The target is a DUF2158 domain-containing protein from Pseudomonas: MAEFLEGQVVRLKSGGPDMVIYDQGPIEVGGFVIGTTVKRGTLNHDIVLCEWMDGAKRVRDKFKKSVLVHLEQ

The starting nanobody, numbered sequentially along its chain, is: QVQLQESGGGLVAAGGSLRLSCAASGNIDDIDVTGWYRQAPGKERELVASINSNGDTGYADSVKGRFTISRDNAKNTVYLAMASLKPEDTAVYYCAARMLFSESGSGYSAGDYKYWGQGTQVTVSS

Computed backbone of the complex, before any changes:
């Protein structure tokens, strides 16, 4: 599997904006809060958090590594 | 894409029991958390139970001890067993799914859940 590290520029294989890897993971998934219950998630090693600009707005979202491609540096 | 279909609602006397089902299809391996919400007339939709892919569960204080959420992975179905039902439990019950990917937020609010069923009516008579 290709290494996906913080600071690298990536894009979805299907197209879309250039994104920067903000958090290379592992990413906590499955956590939730309901009433007085707090459940911590577990670490997922197949997901990274990416950041990009939508106009002037900074947007972040999680992506599976397998759907990302590196852009040339 | 995920499709969710609720079933099992109906009319039940106070003190009675029902079991709701939420059948999932599509990209179900990408589901992070499944939740049961309910909405009574004139009220906001509220989260009453949650289950994650590890089987960890949680409940709103108003239903704790009376409701049980569970999952049958072979059938891709999440259940909400409701016991000791009260007239205050009368609502439309919705199944909702939060996904592992393209997610933002805490997983507590309705805005964090991308896919929703059509809802099933539960009516508890006194």
């Amino acid at each position: 599997m290709a290494e996906f590290l913080e600071g690298q520029v990536v894009r979805l294989k299907s197209g879309g904006p250039d994104m920067v890897i903000y958090d290379q993971g592992p990413i906590e998934v499955g956590g939730f809060v309901i009433g007085t219950t707090v459940k911590r998630g577990t670490l997922n090693h197949d997901i990274v958090l990416c950041e990009w600009m939508d106009g002037a707005k900074r947007v972040r979202d999680k992506f599976k590594k397998s759907v990302l491609v590196h852009l040339e540096q | 894409q995920v499709q969710l279909q609720e079933s099992g609602g109906g009319l039940v006397a106070a003190g009675g029991s029902l079991r709701l089902s939420c059948a999932a299809s599509g990209n179900i391996d990408d589901i992070d958390v499944t939740g049961w919400y309910r909405q009574a007339p004139g009220k906001e939709r509220e989260l009453v139970a949650s289950i994650n892919s590890n089987g960890d569960t949680g409940y709103a204080d108003s239903v704790k001890g009376r409701f049980t959420i569970s999952r049958d992975n072979a059938k891709n179905t999440v259940y909400l067993a409701m016991a000791s039902l009260k007239p205050e439990d009368t609502a439309v019950y919705y199944c909702a799914a939060r996904m592992l990917f393209s997610e933002s937020g805490s997983g507590y609010s309705a805005g964090d859940y991308k896919y929703w069923g059509q809802g099933t009516q539960v009516t508890v008579s006194s």

Binding was never measured, and every structure and outcome here is a computed prediction.

The first design, L100K/S102A in CDR3, is far more likely to bind than the start, by the model. Binder Lys100 rests against target Val29, as leucine did. Binder Ala102 keeps the backbone hydrogen bond to target Lys62 and adds packing against Asp61 and Phe63 on that strand, where a methyl may suit better than a hydroxyl. Binder Phe101 also reaches target Phe63, and binder Ser104 bonds to target Ser14. Both mutations enter the current lead, their contributions unresolved.

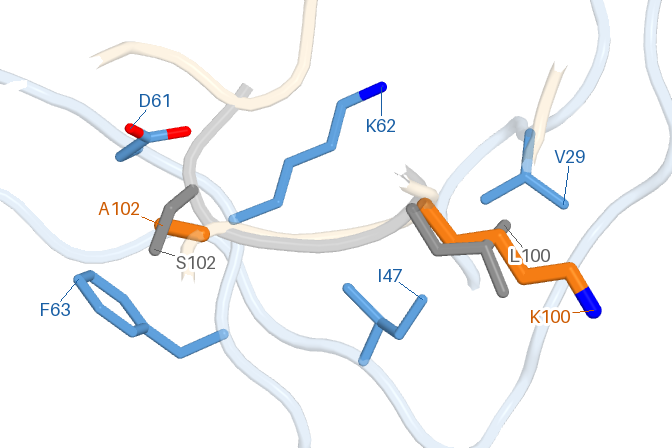
L100K/S102A beside target Val29, Asp61, Lys62 and Phe63, with old side chains gray, new ones orange and target residues blue. The close-ups each come from a single predicted structure, whose polar contacts are dashed; the discussion ignores those that don't recur across predictions.

Y59E/A110S raises the predicted likelihood of binding again. Binder Ser110 gives up alanine's packing against target Lys62 but adds a second hydrogen bond to target Asp61, a natural partner for a hydroxyl. Glu59 in CDR2 remains peripheral, although binder Ala60 now meets target Ile34 and binder Lys64 bonds to target Thr37. Either mutation could be responsible, and both are carried forward.

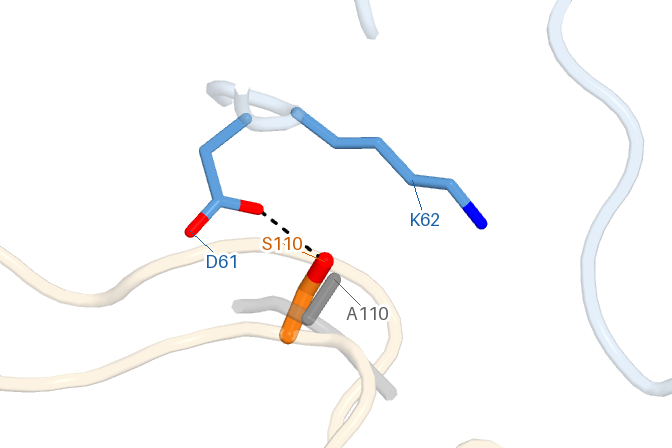
A110S beside target Asp61 and Lys62.

With V33L/S110R, the model finds binding less likely than for the current lead. The larger Leu33 in CDR1 keeps target Phe32 but loses Gly30. Binder Arg110 forfeits both hydrogen bonds to target Asp61, suggesting that an opposite charge cannot replace a well-placed short donor. Neither mutation is kept.

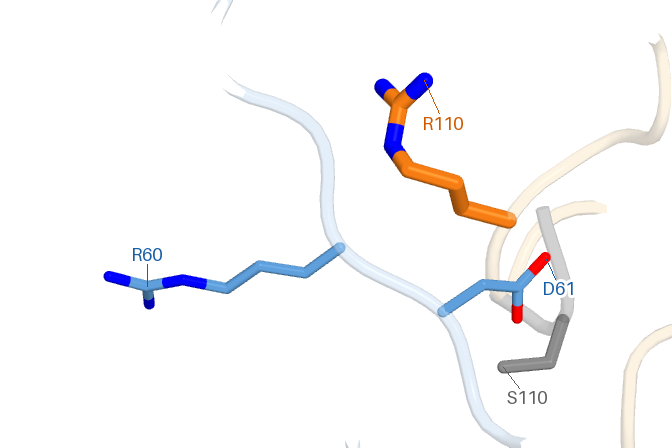
S110R near target Arg60 and Asp61, with the old binder laid onto the new pose.

I51V/Y108K leaves the modelled chance of binding about the same. Before and after, binder position 51 only grazes target Phe32, as binder position 108 does target Asp61, so there is probably little to gain or lose. The current lead stands.

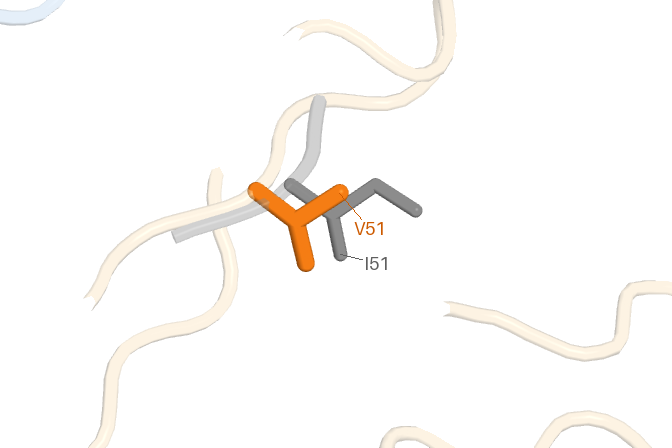
I51V, with no target residue close enough to draw.

I51V/R98L is predicted to be less likely to bind and is dropped. Binder Arg98 donates a hydrogen bond to the backbone of target Gly31, whereas the shorter, nonpolar leucine finds no lasting contact. Binder Ser110 also loses a bond to target Asp61. Since I51V appeared harmless in the previous design, R98L is the likelier cause.

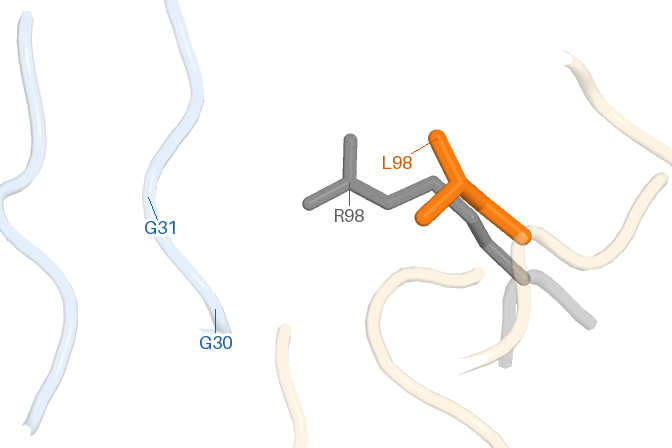
R98L beside target Gly30 and Gly31.

G58R/F101L makes binding far less likely, by the model. In the current lead, binder Phe101 lies against target Ile47, Lys62, Phe63 and Lys64, while binder Gly58 skirts target Phe32, Ile34 and Thr37. Removing the ring or crowding in an arginine could each hurt, but the variant cannot be placed reliably, so its contacts are unknown.

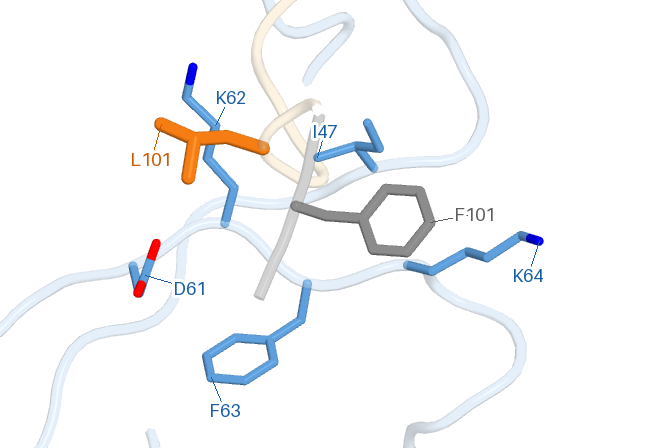
F101L laid onto the earlier design's pose, near target Ile47 and Asp61 to Lys64.

N52D/F101T also comes out less likely to bind than the current lead in the prediction. Binder Asp52, lacking asparagine's amide donor, loses the hydrogen bond to target Gly30 and bonds to the neighbouring Gly31 backbone instead. The small binder Thr101 no longer reaches target Lys64, and CDR1 loses packing against target Val29 and Phe32. Both mutations may contribute.

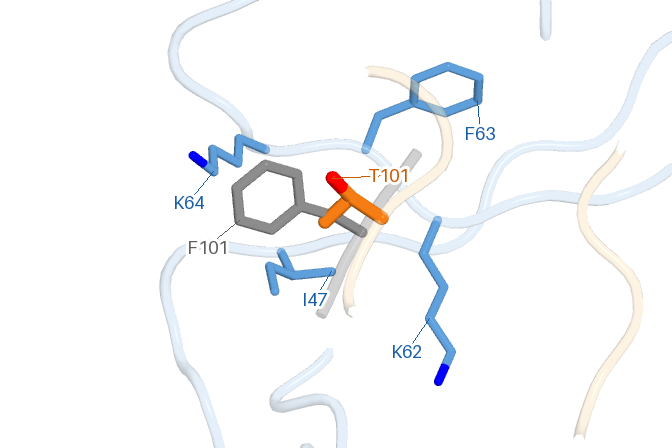
F101T among target Ile47, Lys62, Phe63 and Lys64.

For N52T/K100Q, the computed likelihood of binding falls sharply. Binder Thr52 still touches target Gly30 and Phe32, but the bond to the Gly30 backbone is gone, perhaps because threonine's donor has a shorter reach. Binder Gln100 keeps target Val29 and gains a bond to target Asn44, which does not rescue the pair.

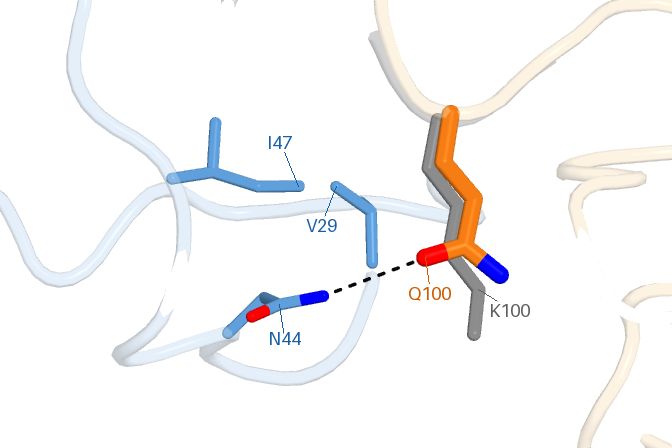
K100Q beside target Val29, Asn44 and Ile47.

The model rates G58R/F101W far less likely to bind. No dependable pose emerges. Tryptophan may be too large for the space binder Phe101 fills between target Ile47 and Phe63, but both designs containing G58R fare alike, so the arginine alone could explain the result.

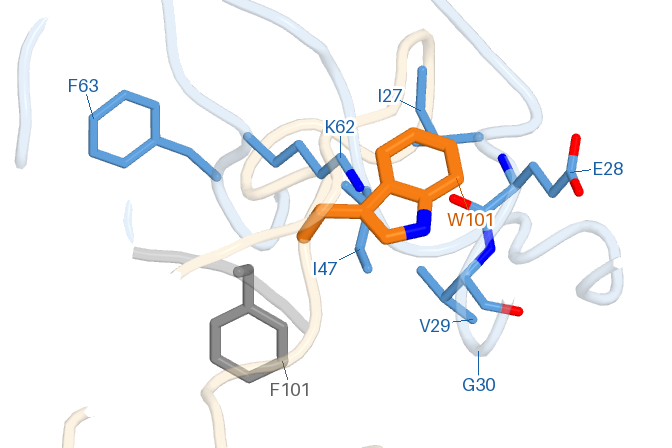
F101W laid onto the earlier design's pose, near target Ile27 to Gly30, Ile47, Lys62 and Phe63.

D32N/D56F lowers the predicted chance of binding. Binder Asn32 preserves aspartate's contacts with target Val29 and Gly30. Binder Phe56 stays against target Lys39 but loses target Phe32. It also removes a negative charge beside that lysine, a plausible cost.

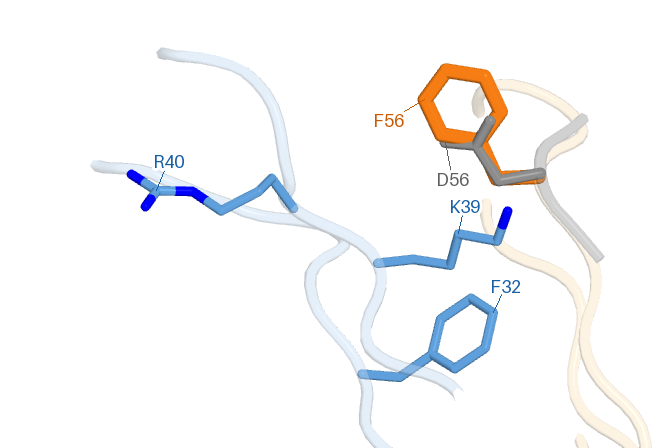
D56F beside target Phe32, Lys39 and Arg40.

S50W/N54T is much less likely to bind, according to the model. Binder Trp50 extends serine's contact with target Phe32 to Ile34, and binder Asp56 gains a salt bridge to target Lys39, but binder Val33 leaves target Gly30. Binder position 54 still only brushes target Thr42. The bulky ring may displace the target strand, though the contacts hardly explain so large a drop.

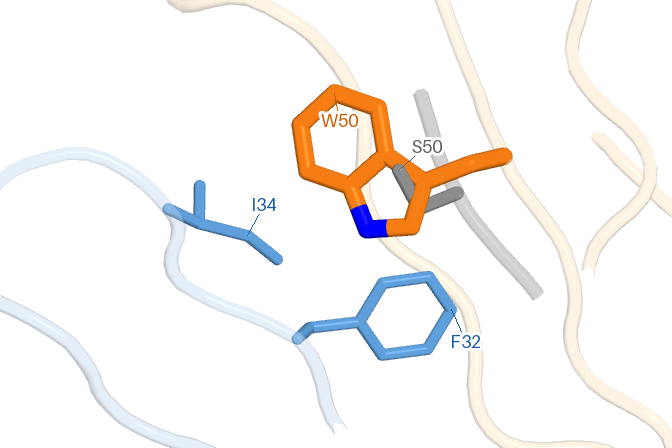
S50W beside target Phe32 and Ile34.

N54H/A102L is about as likely to bind as the current lead, by the model, and is not adopted. Binder His54 turns a glancing contact with target Thr42 into packing and a hydrogen bond. Binder Leu102 repeats alanine's contacts, including the main-chain bond to target Lys62, which may be why its extra bulk is tolerated.

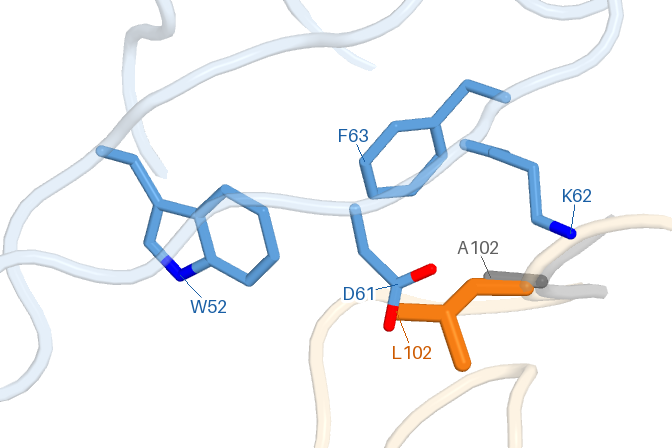
A102L beside target Trp52, Asp61, Lys62 and Phe63.

With N52F/F101T, predicted binding becomes far less likely. The complex has no trustworthy pose. This design differs from N52D/F101T only at binder position 52, so phenylalanine accounts for the steeper fall. Its ring cannot hydrogen bond to target Gly30 or Gly31 and probably crowds that turn.

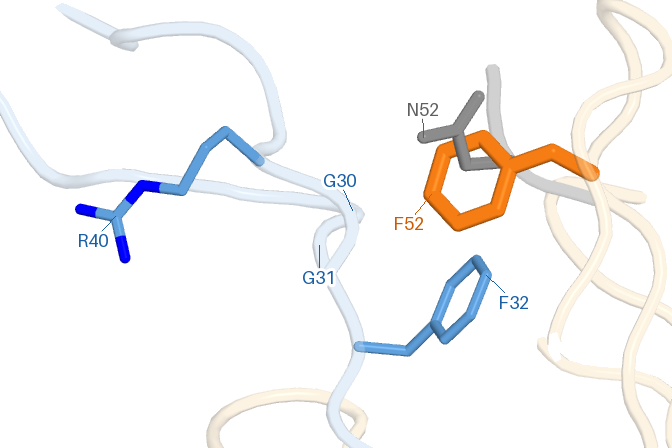
N52F near target Gly30, Gly31, Phe32 and Arg40.

G105P/Y108P is more likely to bind, by the model, and becomes the current lead. Where binder Gly105 scarcely reached target Leu12, Pro105 sits in a hydrophobic patch of target Leu12, Pro17, Trp52 and Phe63. Binder Pro108 stays at the fringe of target Asp61. The new packing is a plausible source of the gain, but either proline may also stiffen CDR3, and neither is tested alone.

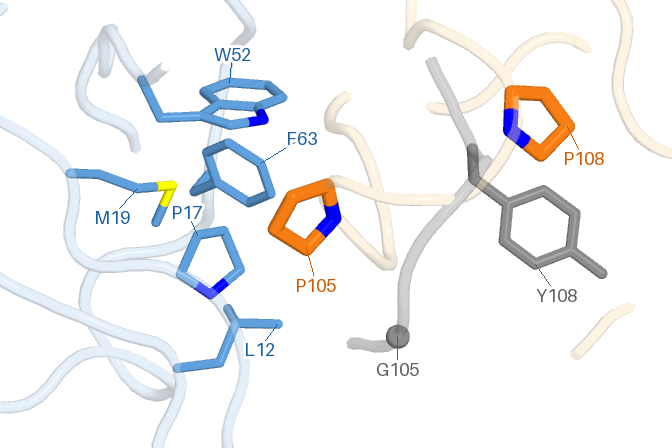
G105P/Y108P near target Leu12, Pro17, Met19, Trp52 and Phe63, with the old binder laid onto the new pose.

Against this lead, N54L/S104I has a lower modelled likelihood of binding. Binder Leu54 settles against target Thr42, while binder Ile104, like serine, only skims target Leu12 and Phe63, so it probably buries little of its nonpolar surface. A salt bridge from binder Asp30 to target Lys64 also disappears.

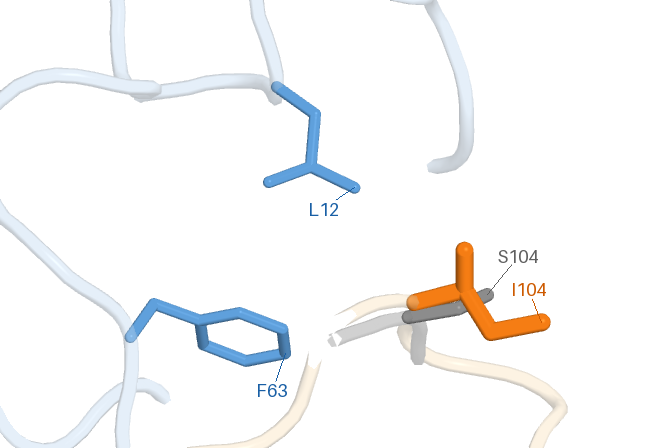
S104I near target Leu12 and Phe63.

D56F/R98V leaves the nanobody far less likely to bind in the model. Binder Phe56 loses most of aspartate's contact with target Phe32 and Lys39, and binder Val98 lacks the bond to target Gly31. Binder Lys100 also comes off target Val29. Both mutated positions featured in earlier setbacks, and their costs may add.

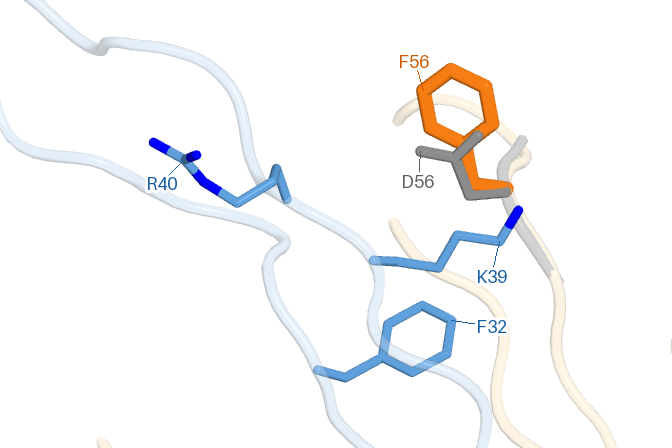
D56F with target Phe32, Lys39 and Arg40.

The predicted chance of binding drops steeply for F101Q/A102R. With no reliable placement, the cause is uncertain. Binder Gln101 removes the ring lying against target Ile47 and Phe63, and the long binder Arg102 could disrupt the backbone pairing with target Lys62.

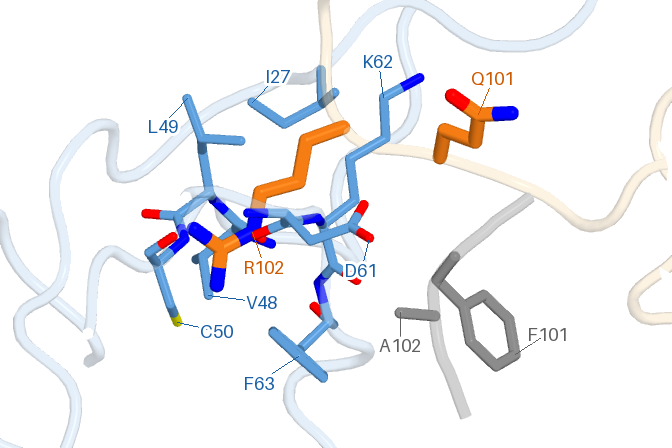
F101Q/A102R laid onto the earlier design's pose, near target Ile27, Val48 to Cys50 and Asp61 to Phe63.

S50N/F101L is likewise computed to be far less likely to bind. Binder Asn50 still meets target Phe32, but binder Asp56 no longer does. Binder Leu101 keeps target Ile47, Lys62 and Lys64 while losing Phe63, suggesting that it fills this site less well than a ring. The salt bridge from binder Asp30 is lost too.

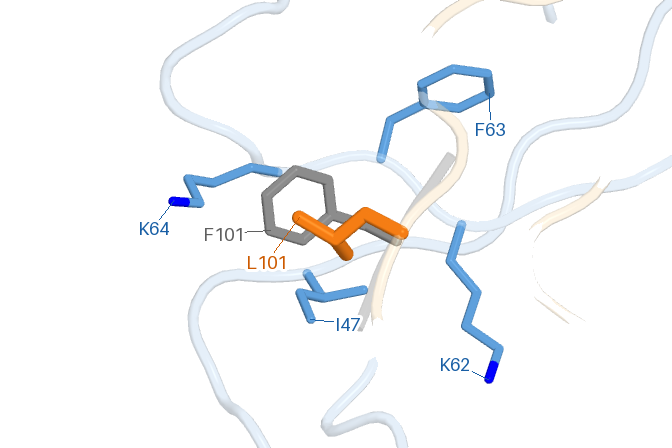
F101L among target Ile47, Lys62, Phe63 and Lys64.

R98N/P105M makes binding less likely, by the model, and the current lead stays. Binder Met105 covers proline's patch and adds target Met19, while binder Asn98 loses the bond to target Gly31. That loss echoes the other Arg98 replacements, although giving up proline's rigidity may matter as well.

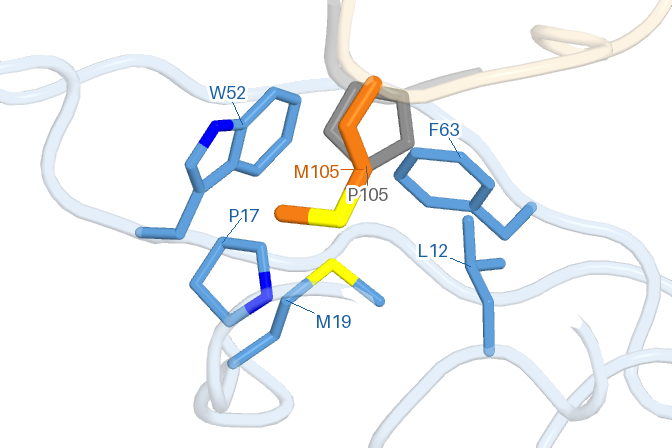
P105M among target Leu12, Pro17, Met19, Trp52 and Phe63.

The best design, predicted to be far more likely to bind than the start, carries Y59E/L100K/S102A/G105P/Y108P/A110S: QVQLQESGGGLVAAGGSLRLSCAASGNIDDIDVTGWYRQAPGKERELVASINSNGDTGEADSVKGRFTISRDNAKNTVYLAMASLKPEDTAVYYCAARMKFAESPSGPSSGDYKYWGQGTQVTVSS

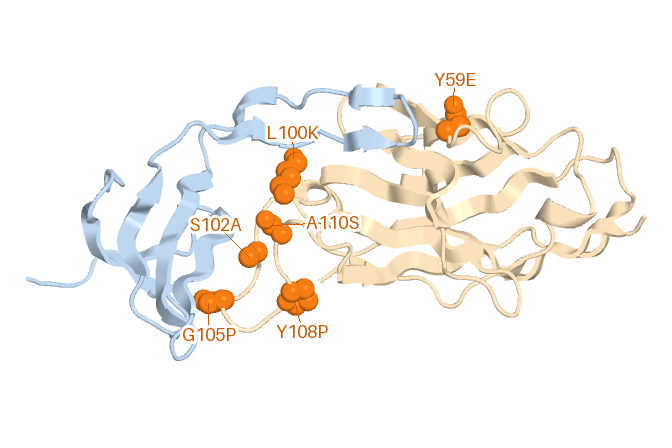
The final complex, with the target pale blue, the binder pale orange and side chains that differ from the start as orange spheres.

The predictions favor a binder that holds two parts of this target, though paired mutations make each preference an inference. Along target Val29 to Ile34, the glycines offer backbone hydrogen bonds, which binder Asp32, Asn52 and Arg98 take up. Compact binder residues Val33, Ser50 and Asp56 surround target Phe32, and binder Lys100 lies against target Val29.

Around target Asp61 to Lys64, the model favors a binder with phenylalanine at 101, a nonpolar alanine or leucine at 102 with its backbone pairing intact, and a small hydroxyl at 110 for target Asp61. Binder Asp30 pairs with target Lys64. Prolines at binder 105 and 108 are favored together, the first filling the patch by target Leu12 and Trp52.

The predictions argue against replacing binder Asn52, Arg98 or Phe101, and against bulky side chains at binder 50, 56, 58 or 110. Extra contact with target Thr42 brings no evident benefit, so preserving the backbone hydrogen bonds and close packing appears to matter more than adding contacts at the rim.